Huntingtin-interacting protein K, from Unidentata, is the target here, and the sequence shown may be a single domain of it. The binder is a nanobody, a one-domain antibody fragment that usually grips through three loops, CDR1, CDR2 and CDR3. Residues are numbered straight along each chain as shown.

Target sequence: MSVIGDRRSREQKAKQEREKELAKVTIKKEDLELIMNEMEISRAAAERSLREHMGNVVDALITLTN
Starting design: EVQLVESGGGLVQAGESLRLSCAASGSIANALMAGWYRQPPGKQREGVAAITGSGVPVYAESVKGRFAISKANAKNTVYLQMNSLRPEDTAVYYCKVHDSYGHYWGQGTQVTVSS

A model of the two together, with the target as the first chain:
């Protein structure tokens, strides 16, 4: 097994684990609707941002303005 | 370029209140976003409260009902009223403003809440 192959396997497993953790994040409907309205973006984009910020609506909003 | 200076931090006991101020060197009337972040000891920085360009206040769940953000455009100042403080609110609090020219951060003010 090559060193490059081993690193790819660890990176893929780490990515899968992060995705599982993000999927567990509770999304509040009011936060989702606020982000959609204020940033004029899709529900999917707002939901992704909230999950990436562990449900912190302030972090999600501020990052989206970047 | 806008410079931001936070003040109002300090040491208080649990259950007490503090009011943070963020004085801007220029106009913040047209800011796209203004708000407060905090960094607790040994933890990552997290968003606390923000006011959107449309004037809507937004809060992290951990502070909702206890903290109130406001923006006084005439004074070029953003405030954070912090009531019913808890030891877990202990952190360095940072002001952030985003306008059409860029993003600006203050240097932070320490808030320590003893049990």

How does the starting design sit? In the model it lies against two stretches of the target, one around K28 to E38 and the other from N56 to the final residue, N66. M33 in CDR1 rests on the target's L61 and T65. In CDR2, V58 fills a greasy patch made by L34, V57 and L61, while T52 and S54 hydrogen-bond to E38 and V56 lies beside it. CDR3 reaches the chain end: K96 touches I62, H98 bonds to T65, and H103 bonds to N66. The framework helps too, with Y37 on I62, the backbone of G47 bonded to N56 and D59, E61 near K28, and K64 in a salt bridge with D31. Every structure and every gain, loss or tie described here is a computed estimate, not a laboratory measurement.

Each round changes the best design so far, called the reference. Try to answer before reading on.

Could you say whether the L32K and M33I mutations, made together in CDR1, tend to improve or spoil binding to the target? They are predicted to improve it, and the pair becomes the reference. L32 has no lasting contact with the target, and neither does K32. M33 touches L61 and T65; I33 keeps both and adds I62. A compact, greasy side chain plausibly suits this nonpolar spot, though the round cannot separate the two mutations.

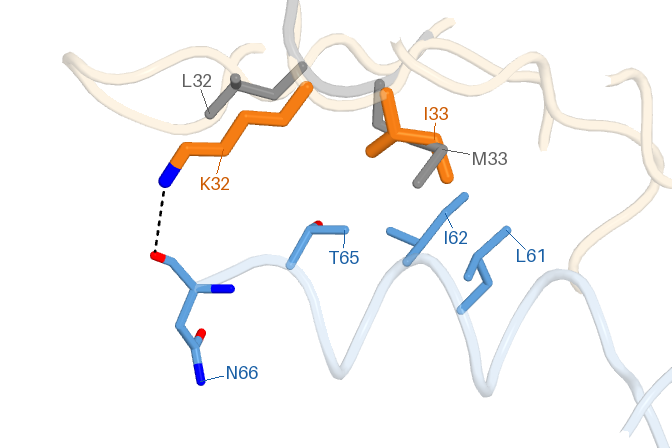
Close-up of L32K and M33I with target residues L61, I62, T65 and N66; old side chains are gray, new ones orange and the target's residues blue. In every panel, a dashed line is a polar contact in that particular model; the text follows the consensus of the predictions, so the two can differ.

I wonder whether A50F, S54N and Y59L, all in CDR2, make this a weaker binder of the target? Yes, a weaker one by prediction, so the reference stands. There, A50 sits on I62, S54 hydrogen-bonds to E38, and Y59 lightly brushes V57 and V58. The model cannot place the variant reliably, so its new contacts are unknown. One possible reason is size: F50 is far bulkier than the alanine it replaces against I62.

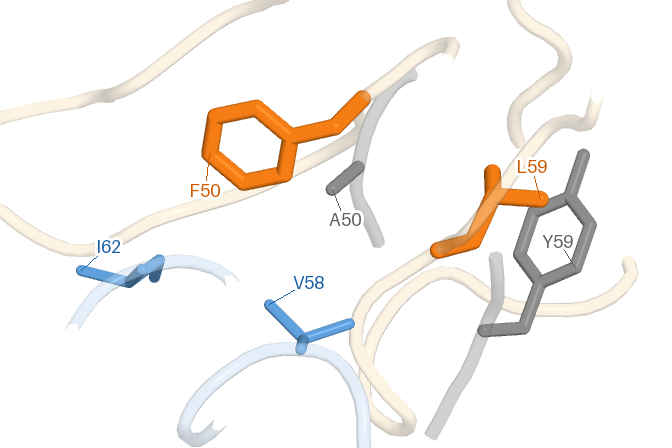
Close-up of A50F and Y59L, with target residues V58 and I62.

Suppose someone swaps in V56H and Y59W in CDR2, plus H103D in CDR3. Is that an upgrade for binding? No, a predicted downgrade, and the reference is unchanged. In it, V56 lies against L34 and E38, Y59 grazes V57 and V58, and H103 just reaches N66. No dependable placement exists for the new side chains. Perhaps the polar H56 suits greasy L34 less well than valine does, but any of the three could be to blame.

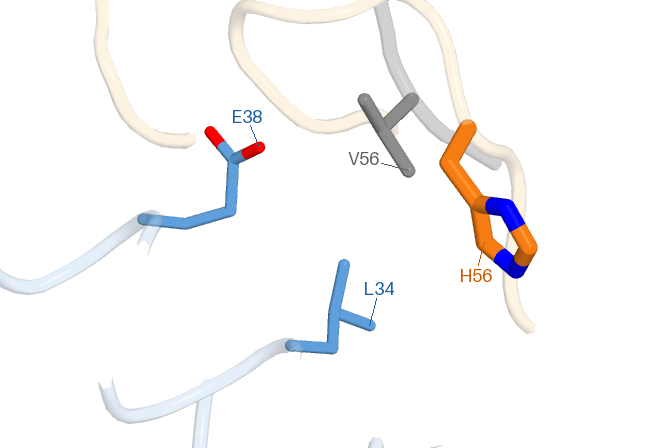
Close-up of V56H, with target residues L34 and E38.

Do K32H in CDR1 and A50L and V58F in CDR2 tend to improve or spoil binding? They are predicted to spoil it badly, and the reference is kept. K32 makes no lasting contact at this stage, whereas A50 covers I62 and V58 nestles among L34, V57 and L61. The variant's pose is too uncertain to read. L50 and F58 are both larger than what they replace, so crowding is a fair guess, though not a proven one.

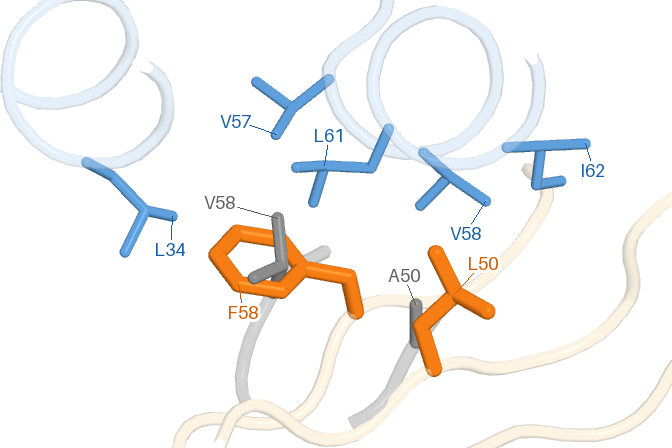
Close-up of A50L and V58F, with target residues L34, V57, V58, L61 and I62.

Does A34L, a single mutation in CDR1, make this a weaker binder? Yes, weaker by prediction, and the reference holds. Because it is made alone, the loss belongs to A34L. Yet A34 does not touch the target, so the contacts offer no direct explanation, and the variant has no trustworthy pose. The larger leucine may disturb the loop from within.

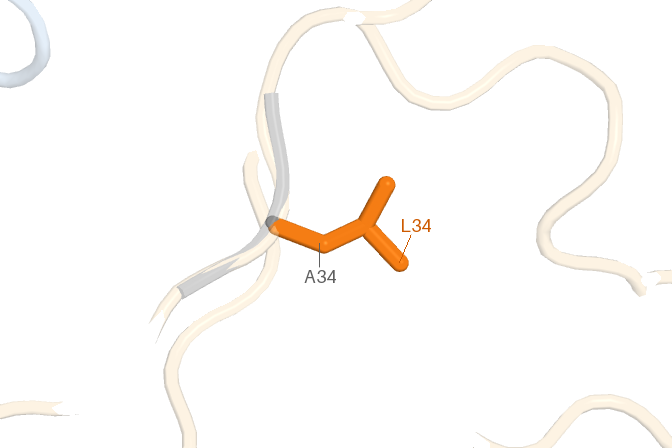
Close-up of A34L, with no target residue close enough to be drawn.

Suppose A50S and S54F are swapped into CDR2. Is that an upgrade? No, a large predicted downgrade, so the reference remains. A50 rests on I62 and S54 hydrogen-bonds to E38. The replacements cannot be placed with confidence. F54 has no side-chain group that can hydrogen-bond to E38, which is a likely cost; S50 is close to alanine in size but polar, and may add to it.

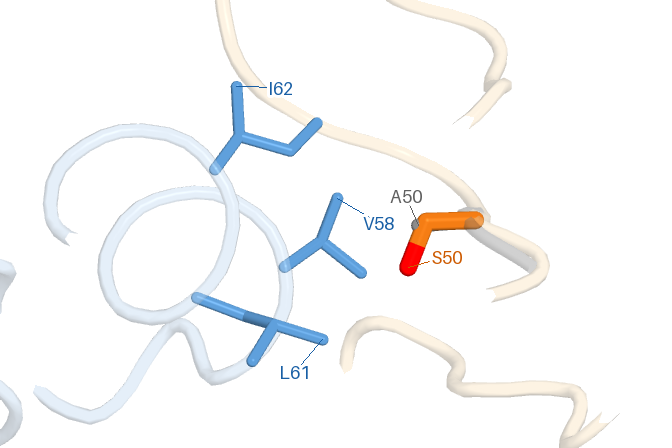
Close-up of A50S, with target residues V58, L61 and I62.

Would V58W and Y59D, neighbors in CDR2, improve or spoil binding to the target? The prediction is that they spoil it, and the reference stays. V58 fills the patch formed by L34, V57 and L61, and Y59 skims V57 and V58. How W58 and D59 sit is unclear. Tryptophan is much larger than valine, and aspartate brings a charge close to nonpolar residues; either could hurt.

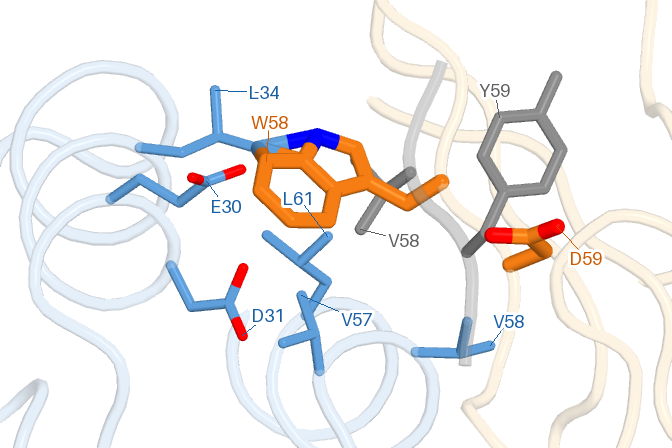
Close-up of V58W and Y59D, with target residues E30, D31, L34, V57, V58 and L61.

Is the binder weaker with A50M in CDR2 and H103R in CDR3? Yes, it is predicted to be weaker, and the reference is retained. A50 meets I62, while H103 makes only a light contact with N66. Neither new side chain has a reliable position. M50 is nonpolar like alanine but much longer, so lack of room is again a reasonable inference, with R103 not ruled out.

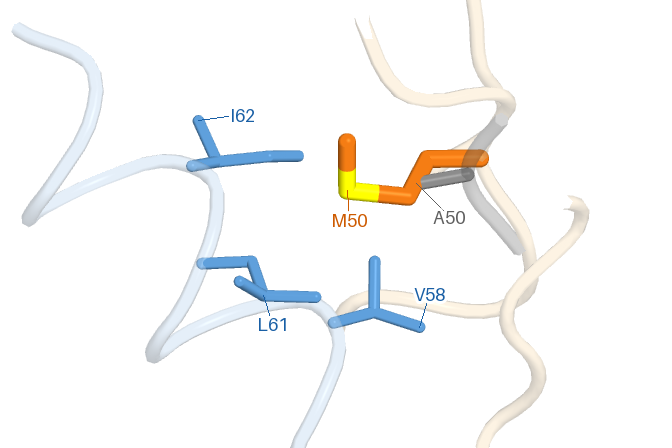
Close-up of A50M, with target residues V58, L61 and I62.

Suppose A50Q and Y59F go into CDR2. Upgrade or not? Not: the prediction is a large downgrade, and the reference does not move. A50 lies on I62, and Y59 lightly touches V57 and V58. The variant's contacts cannot be read. F59 differs from tyrosine only by a missing hydroxyl, while Q50 is both longer and more polar than alanine, so Q50 is the likelier culprit, without proof.

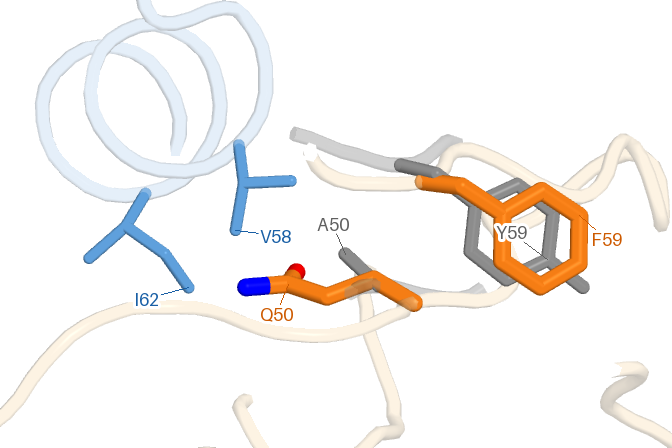
Close-up of A50Q and Y59F, with target residues V58 and I62.

What of P57L, made alone in CDR2: does it tend to improve or spoil binding? It is predicted to improve it, and this variant becomes the reference. The credit is P57L's alone, but its cause is obscure, since neither P57 nor L57 makes lasting contact with the target. Elsewhere, K32 now lies against T65, while H98 loses its hydrogen bond to T65. These shifts do not clearly account for the gain.

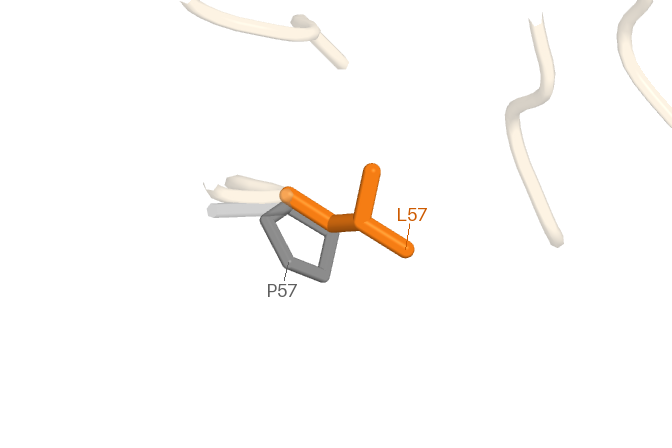
Close-up of P57L, with no target residue close enough to be drawn.

Do T52L, S54R and Y59F, all in CDR2, make a weaker binder? Yes, weaker by prediction, so the reference is kept. T52 both touches E38 and hydrogen-bonds to it; L52 keeps the touch but loses the bond. S54's hydrogen bond to E38 becomes a salt bridge from R54, and F59 brushes V57 and V58 just as Y59 does. The lost bond at 52 may matter, and the new salt bridge evidently does not rescue the set.

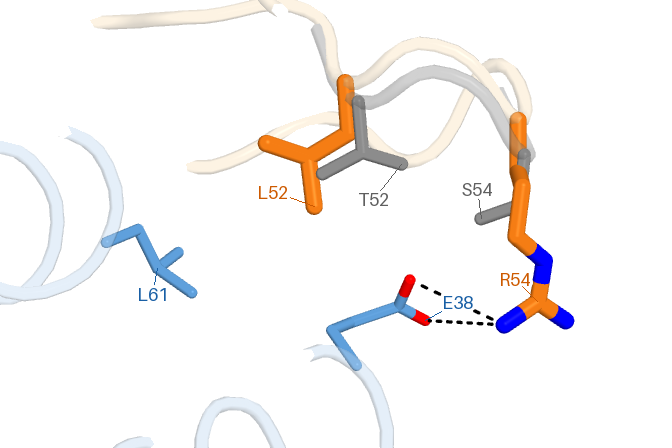
Close-up of T52L and S54R, with target residues E38 and L61.

Suppose K32L and I33M are swapped into CDR1, restoring both starting residues there. Is that an upgrade? No, a large predicted downgrade, and the reference stands. K32 lies along T65 and N66 and hydrogen-bonds to the backbone of N66; L32 has no lasting contact. M33 touches the same L61, I62 and T65 as I33. The contacts therefore point towards the loss of K32, though the two mutations are not tested apart.

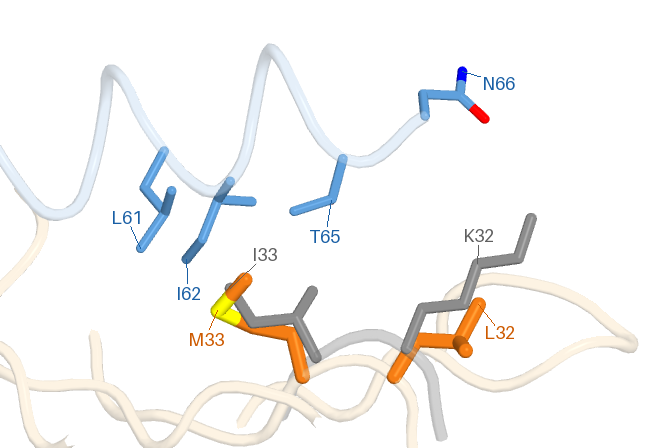
Close-up of K32L and I33M, with target residues L61, I62, T65 and N66.

Does K32R in CDR1, joined by A50S in CDR2, improve or spoil binding? It is predicted to spoil it severely, leaving the reference in place. K32 holds T65 and N66, and A50 sits on I62. The variant's own pose is unreliable. Arginine keeps the positive charge, so charge loss cannot be the reason; placing polar S50 against greasy I62 may be, but R32 remains a suspect.

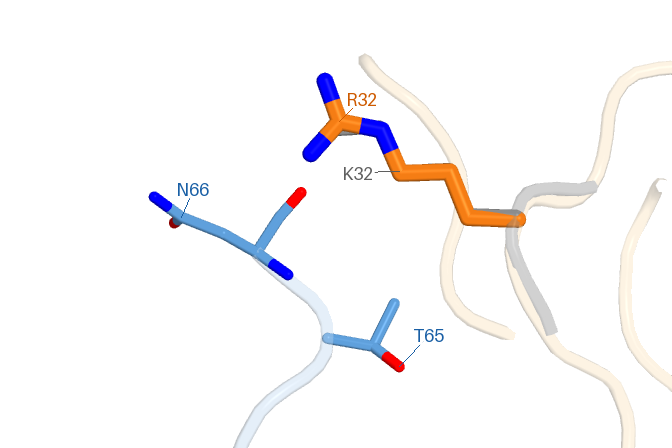
Close-up of K32R, with the variant laid onto the earlier design's pose and target residues T65 and N66 drawn.

Is the binder weaker with I33T in CDR1 and V56L in CDR2? Yes, much weaker by prediction, and the reference is unchanged. I33 covers L61, I62 and T65, but T33 reaches only T65. L56 keeps V56's contact with E38 and adds L34, while K32 lets go of T65. The likely cost is contact given up at 33 with no new bond in return, though V56L is not cleared.

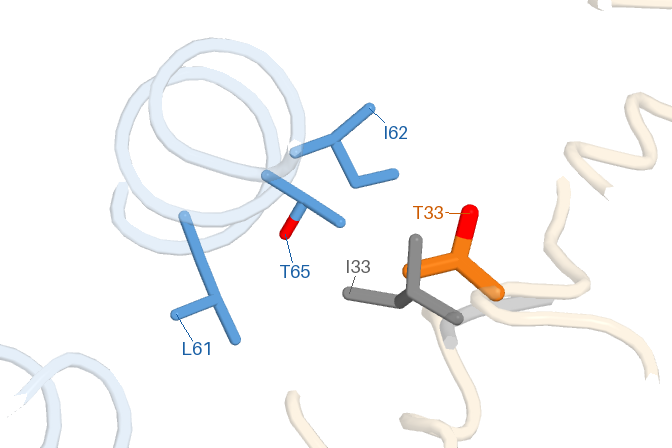
Close-up of I33T, with target residues L61, I62 and T65.

Suppose I33D in CDR1 and S100H in CDR3 are swapped in. Is that an upgrade? Yes, a predicted upgrade, and the pair becomes the reference. D33 keeps I62, loses L61, and hydrogen-bonds to T65; H98 also gains a bond to T65. Against that, K32 leaves T65, and Y37 and K96 both leave I62. Neither S100 nor H100 has lasting contact. The new polar bonds may compensate, but the contacts do not settle why the pair gains.

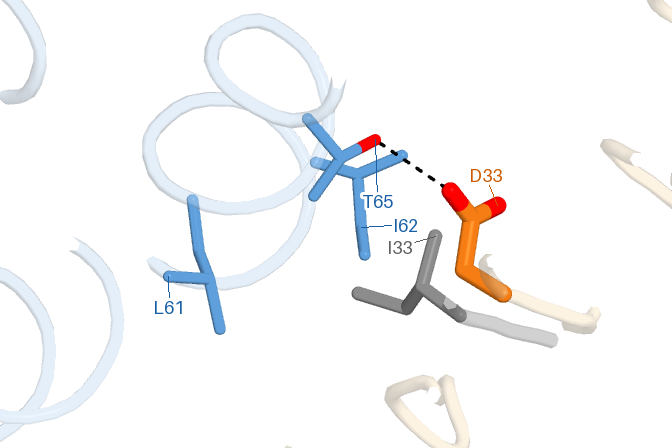
Close-up of I33D, with target residues L61, I62 and T65.

Do D33I and A34V in CDR1, with H98N in CDR3, tend to improve or spoil binding? They are predicted to improve it, and the variant becomes the reference. I33 again covers L61, I62 and T65, in place of D33's bond to T65. N98 swaps H98's contacts for hydrogen bonds to T65, N66 and the backbone of I62. K32 returns to T65, and Y37 bonds to D59. V34, like A34, does not touch the target. Small, polar N98 seems suited to the chain end, but the credit is shared.

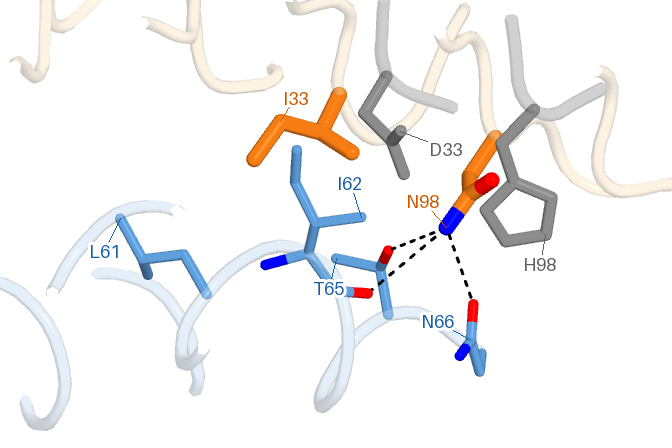
Close-up of D33I and H98N, with target residues L61, I62, T65 and N66.

Which design is best overall? The one from this last round, predicted to be far better than the start, with moderate confidence in its modelled interface. It carries L32K, M33I, A34V, P57L, H98N and S100H.

Final design: EVQLVESGGGLVQAGESLRLSCAASGSIANAKIVGWYRQPPGKQREGVAAITGSGVLVYAESVKGRFAISKANAKNTVYLQMNSLRPEDTAVYYCKVNDHYGHYWGQGTQVTVSS

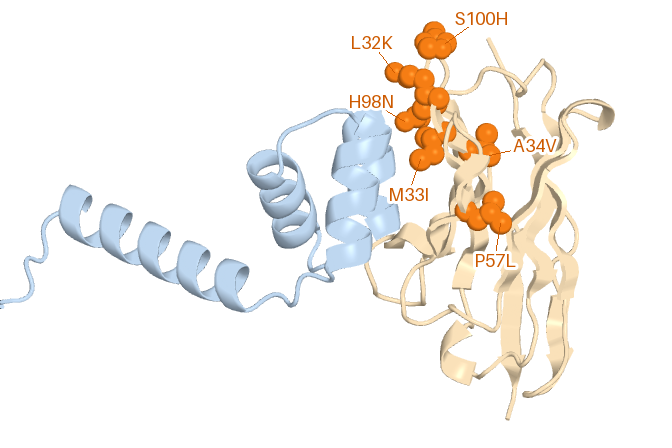
The whole final complex, with the target pale blue, the binder pale orange, and the side chains that differ from the start shown as orange spheres.

So what does this target want from a binder? The predictions favor a greasy center with polar contacts around it. At 58, valine fits L34, V57 and L61, and the sets containing phenylalanine or tryptophan there lose. At 50, small, nonpolar alanine is the safest choice beside I62: F, L, M, Q and S all appear in losing sets, though never alone. At 33, isoleucine covers L61, I62 and T65; aspartate also appears in a winning pair, so greasiness is not an absolute rule, while threonine appears in a losing one.

Around that center, T52 and S54 should keep their hydrogen bonds to E38, since the sets that alter them lose, even one that adds a salt bridge. V56 and Y59 are also best left alone on present evidence. Near the chain end, K32 and N98 offer polar contacts to T65 and N66, and H103 is better kept than made D or R. Away from the contacts, L57 helps on its own and A34L hurts on its own, while V34 and H100 are known only from winning sets. One weak point remains: K64 now sits near the target's K28, a like charge, although E61 forms a salt bridge with that same lysine. Above all, avoid bulk at 50 and 58, and do not trade away the bonds to E38.